# Minibinder design against a Ruminococcus Tdi1 domain protein

The target is a T6SS immunity protein Tdi1 domain-containing protein from Ruminococcus.

Target sequence: MNTVALQDFQSYTKVNDNVINKFKNKIPENLLKIWQNYGLGTFMNGYIKVINPDDYQSIDDYQSIIDNTYFPYKDAVPIFVTAFGGIITLESGEYISIMYLRYGKCELMLKDFDFFLKRLADKSFLNEFFSLNQYYKAVNEHGNLLYIECFGYMLLLALGGDEDTDNLKKFQILEHIALINSYFLILM

Starting binder sequence: MSKEEIKEILDEIIEELKDELVEANEYLIENEDDPDSEEVKATKAERKALRKAIQALRKLRNKI

All structures and outcomes here are computed rather than measured, with each substitution judged from a prediction of the complex.

## Target R119 and the strands around Y95 and L108

The first step makes the substitution E30D in binder helix 1 and is predicted to be tolerated. E30 has no consistent partner, whereas the shorter aspartate forms a salt bridge with target R119. The added ion pair brings no clear benefit, so the starting design remains the incumbent, the best design so far and the basis for the next step.

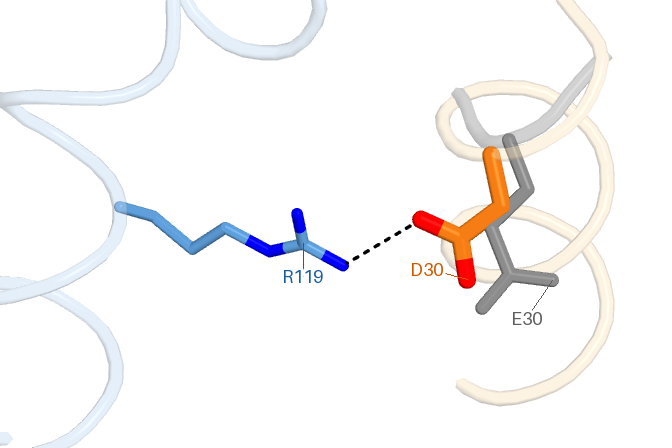
Binder E30D beside target R119, with the old side chain in gray, the new one in orange and target residues in blue. Throughout, dashed lines are the polar contacts of just the one model drawn; the text goes by what most predictions agree on, which may be fewer bonds.

Pairing V22L in helix 1 with R51K in helix 2 leaves the modelled interface about as good as before. Leucine keeps valine's packing against target L108, L110 and K111 and also reaches Y95. Lysine preserves the salt bridge to target E107 and lies against T69 and Y70. Both substitutions conserve the original chemistry, which may explain the even result, and neither is kept.

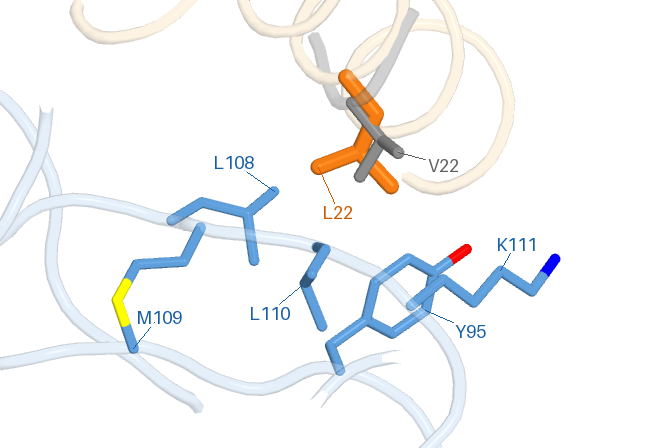
Binder V22L among target Y95, L108, M109, L110 and K111.

With E15R and K18E, two charge reversals in helix 1, the modelled interface deteriorates. Binder position 15 gives up most of its contact with target Y95. Position 18 still rests on target Y95 and L108, but its salt bridge to E91 becomes a close approach of like charges. That repulsion is a plausible cause, although the substitutions are not tested separately, and both are discarded.

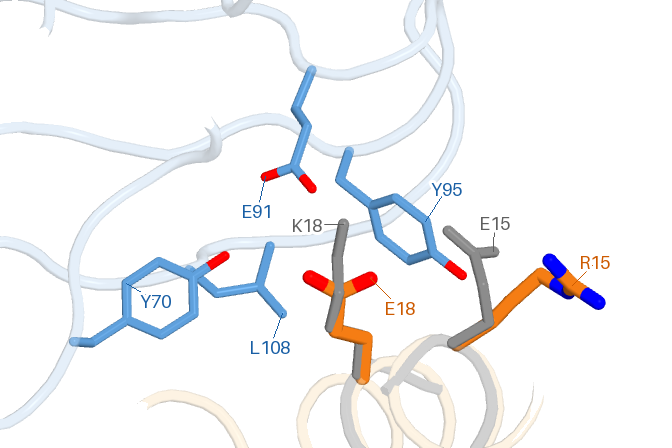
Binder K18E and E15R with target Y70, E91, Y95 and L108.

K18R together with I54M in helix 2 is predicted to be neutral. Arginine retains the salt bridge to target E91, adds a hydrogen bond to S92 and extends its packing to Y70 and Y73. Methionine sits against target Y70 as isoleucine does, while binder Q55 loses its hydrogen bond to the target F71 backbone. The wider reach yields no net gain, and the incumbent stands.

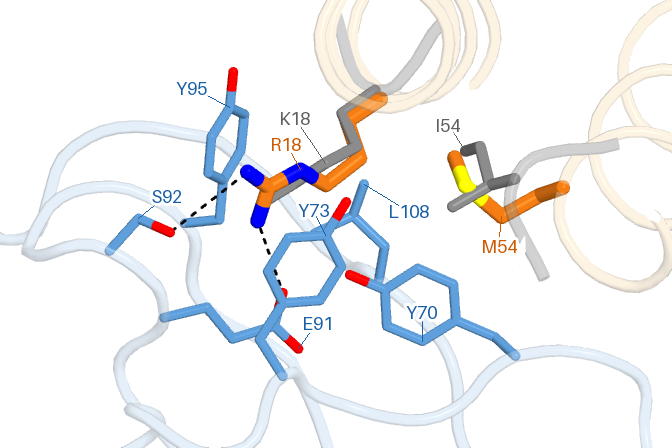
Binder K18R and I54M with target Y70, Y73, E91, S92, Y95 and L108.

## The target backbone at L108 and M109, and nearby Y95

N25F, in helix 1, is predicted to destabilize the complex and is dropped. The asparagine hydrogen bonds to the backbone of target L108 and M109. Phenylalanine cannot do this and instead leans on target F125, E128 and F129, while binder I29 and E32 lose their packing against target S124. Despite the aromatic neighbors, this site appears to favor a polar group that can pair with the strand's backbone.

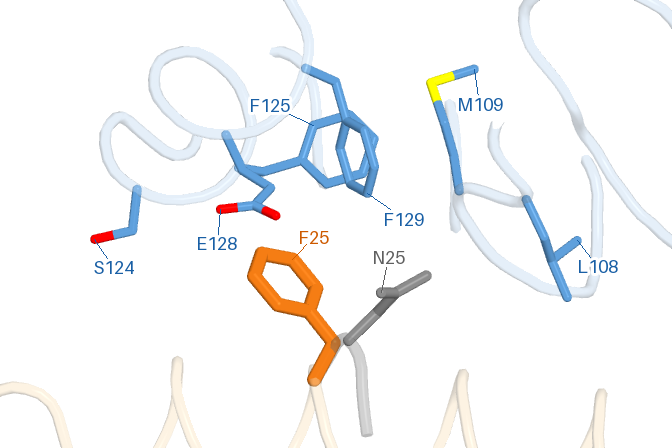
Binder N25F with target L108, M109, S124, F125, E128 and F129.

Combining D19K and N25M in helix 1 is predicted to be severely damaging, and the incumbent is unchanged. The variant cannot be placed reliably on the target, so its contacts are unknown. In the incumbent, D19 hydrogen bonds to target Y95 and forms a salt bridge with K111. A lysine there could repel K111, and methionine lacks the amide that binds the target backbone, so either substitution may contribute.

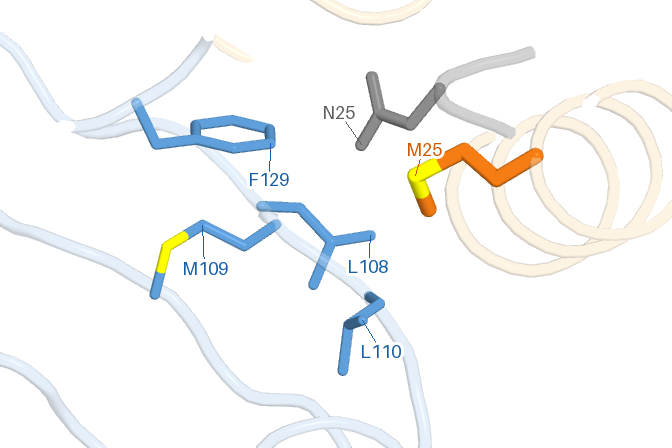
Binder N25M with target L108, M109, L110 and F129.

E15A, earlier in helix 1, is predicted to be tolerated. Glutamate lies against target Y95 but close to the like charge of E94; with alanine, the contact is a hydrogen bond from the binder backbone to Y95. Binder R51 also loses its salt bridge to target E107. The glutamate side chain seems dispensable, but removing it offers no advantage and the incumbent keeps it.

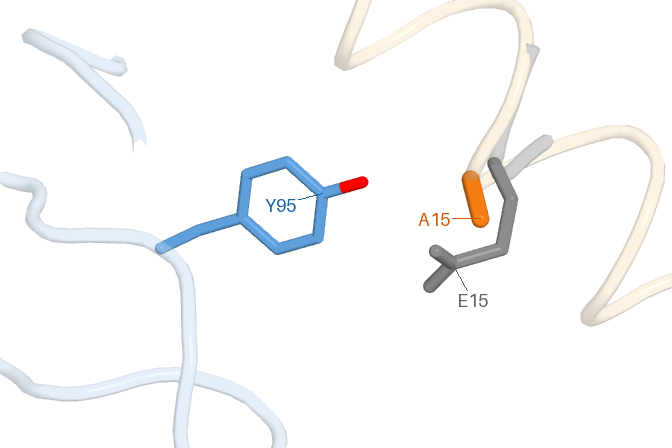
Binder E15A beside target Y95.

## Target R119 and the acidic pair E107 and E128

The modelled interface improves with E26N in helix 1, and this variant becomes the incumbent. E26 lies against target F115 and pairs with R119, whereas asparagine only grazes them. Binder E30 takes over the salt bridge to R119, I29 gains packing against that arginine, and Q55 hydrogen bonds to the target T69 backbone. A shorter, neutral side chain may let its neighbors settle more favorably, even as its own contacts fade.

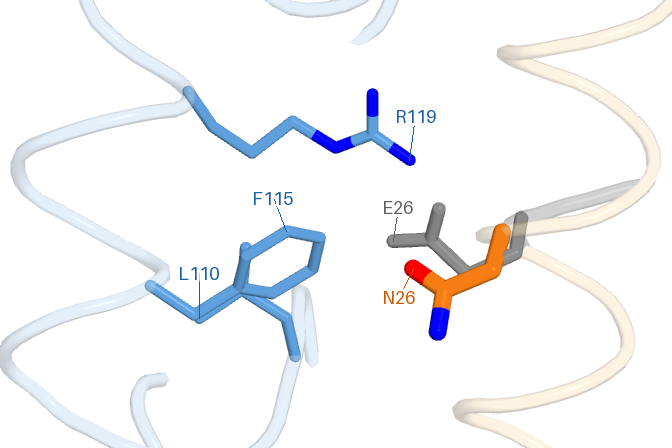
Binder E26N with target L110, F115 and R119.

K44W and R51E, both in helix 2, are together predicted to be advantageous and are carried forward. K44 has no lasting contact, and tryptophan just brushes target E128. R51 by now only skims target E107, and the glutamate replacing it has no regular partner. Meanwhile binder R47 gains a salt bridge to E107. Removing a competing arginine might allow this, but neither substitution can be credited alone.

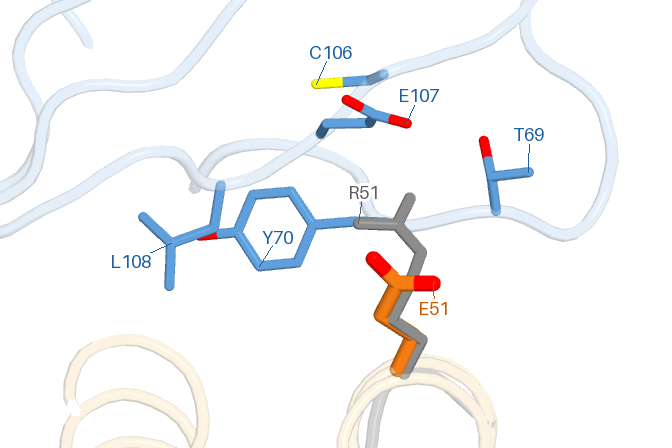
Binder R51E with target T69, Y70, C106, E107 and L108.

After I29T in helix 1 and R47P in helix 2, the modelled interface deteriorates sharply, and the pair is rejected. Isoleucine covers target S124, F125 and E128, while the smaller threonine reaches only S124. Proline forfeits the salt bridges to target E107 and E128 and may also distort its helix. Binder N25 loses its hydrogen bond to target M109, and binder E30 its pairing with R119, suggesting a wider disturbance.

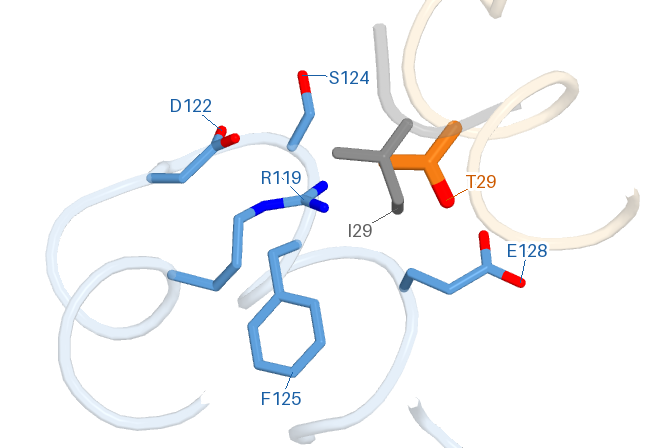
Binder I29T with target R119, D122, S124, F125 and E128.

R47L alone is predicted to destabilize the complex greatly and is not kept. No dependable binding arrangement emerges for this variant. Leucine suits a helix but cannot replace arginine's salt bridges to target E107 and E128. This isolates position 47 as important and suggests that losing its charged group is costly even without a proline.

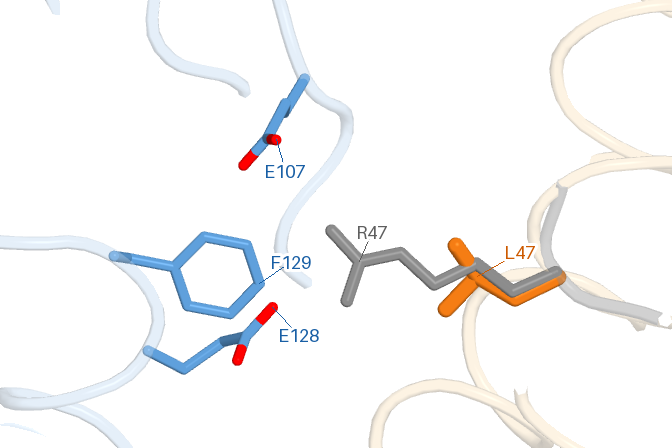
Binder R47L, with the variant laid onto the earlier design's pose, beside target E107, E128 and F129.

## The target loop around Y70 and the neighboring strands

E32A in the binder's loop and Q55A in helix 2 are jointly predicted to stabilize the complex, giving a new incumbent. E32 touches and hydrogen bonds to target S124, while Q55 rests on target N68 and hydrogen bonds to the T69 backbone. The alanines keep only glancing contact with these residues. The contacts do not explain the gain, but these polar interactions appear expendable.

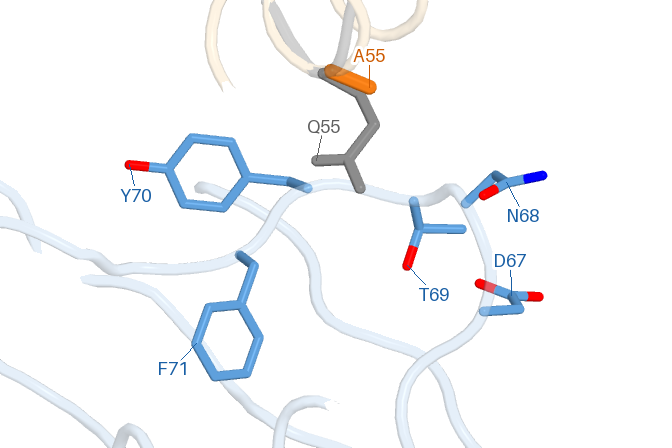
Binder Q55A with target D67, N68, T69, Y70 and F71.

The step combining K18R and R47E is predicted to be highly damaging, so both are set aside. R18 keeps the salt bridge to target E91 but trades lysine's contacts with Y70 and Y95 for Y73. Binder E47 loses the pairing with target E107 and E128, whose charge it now shares. Because K18R is tolerated in an earlier combination and R47L is damaging alone, the reversal at position 47 is the likelier cause.

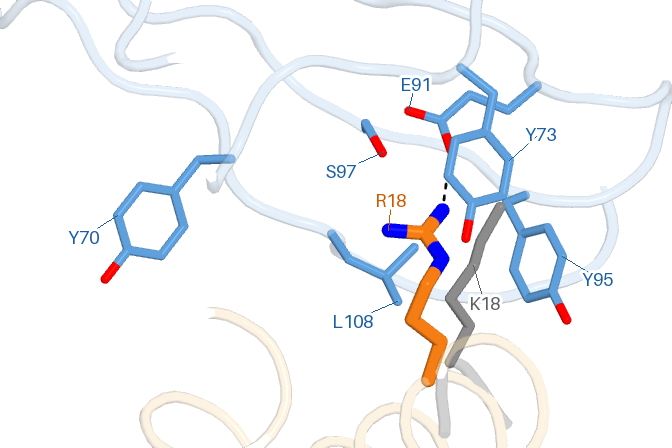
Binder K18R with target Y70, Y73, E91, Y95, S97 and L108.

D19S in helix 1 makes the modelled interface deteriorate, and aspartate stays. Serine is only in faint contact with target Y95, giving up both the hydrogen bond to that tyrosine and the salt bridge to K111. Binder D11 also loses its salt bridge to target K74. A small hydroxyl seems a poor replacement for a carboxylate that serves a polar and a charged partner at once.

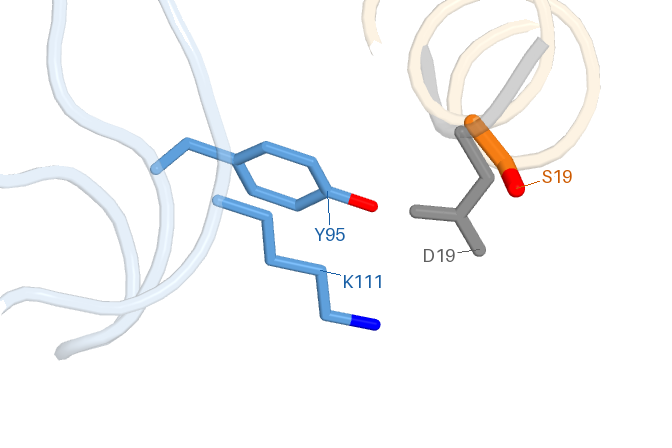
Binder D19S with target Y95 and K111.

## The target's helical surface from F115 to F129

N26T in helix 1 with R47Q in helix 2 is predicted to destabilize the complex strongly, and the incumbent holds. Position 26 changes little, going from light contact with target F115 and R119 to light contact with R119 alone. Glutamine merely grazes target E128, and arginine's salt bridges are gone. Threonine's share is unknown, but the result fits a need for positive charge at position 47 that polarity alone cannot meet.

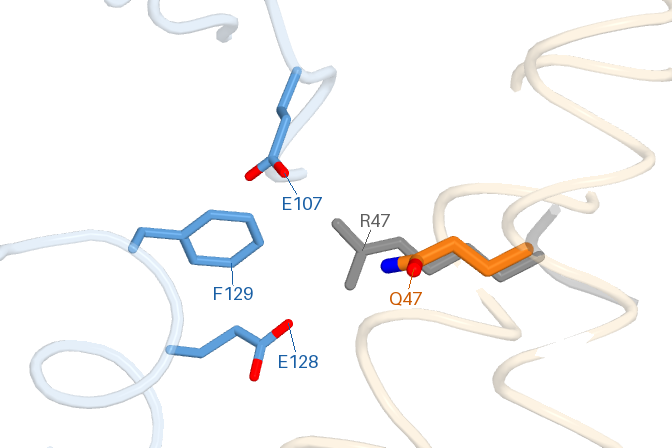
Binder R47Q with target E107, E128 and F129.

I29M and E30D, neighbors in helix 1, are predicted to be tolerated but do not displace the incumbent. Methionine maintains packing against target R119, F125 and E128 while losing S124, and aspartate preserves the salt bridge to R119. Farther away, binder D11 loses its salt bridge to target K74, and binder I14 its packing against Y73. Positions 29 and 30 appear to accept modest changes that keep their hydrophobic and acidic character.

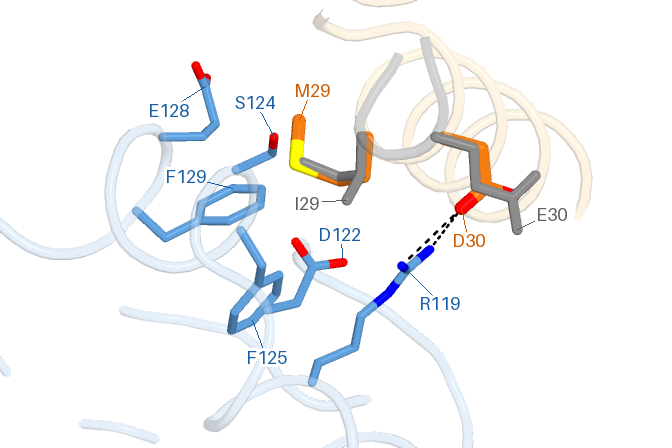
Binder I29M and E30D with target R119, D122, S124, F125, E128 and F129.

## The interface as a whole

The best design carries E26N, E32A, K44W, R51E and Q55A. Its modelled interface is greatly improved over the starting one and is predicted with confidence.

Final binder sequence: MSKEEIKEILDEIIEELKDELVEANNYLIENADDPDSEEVKATWAERKALEKAIAALRKLRNKI

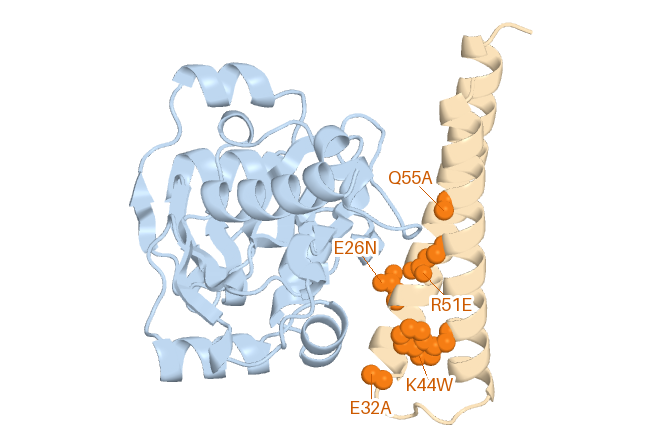
The whole final complex, with the target in pale blue, the binder in pale orange and side chains that differ from the start as orange spheres.

The predictions most clearly favor arginine at binder position 47, bridging target E107 and E128: every variant that replaces it fares much worse. Along helix 1 they favor a positive side chain at 18 for target E91, aspartate at 19 for target Y95 and K111, and asparagine at 25 for the target backbone at L108 and M109. Acidic residues at binder positions 11 and 30 pair with target K74 and R119, though these bridges seem less decisive.

Hydrophobic binder residues supply the packing: L21 and V22 around target L108, I29 against target F125, and I14 and I54 on target Y73 and Y70. Similar hydrophobic side chains are tolerated at 22, 29 and 54 in the combinations tried. Binder W44 rests on target E128, while binder R58, K59 and R61 engage the target loop from N68 to Y73.

The predictions also favor asparagine over glutamate at binder position 26, tryptophan at 44 together with glutamate at 51, and the alanine pair at 32 and 55, so more direct contact is not always better. They argue against removing the charge at 19 or 47, placing a bulky hydrophobe at 25, and combinations that reverse the charge at 18, 19 or 47.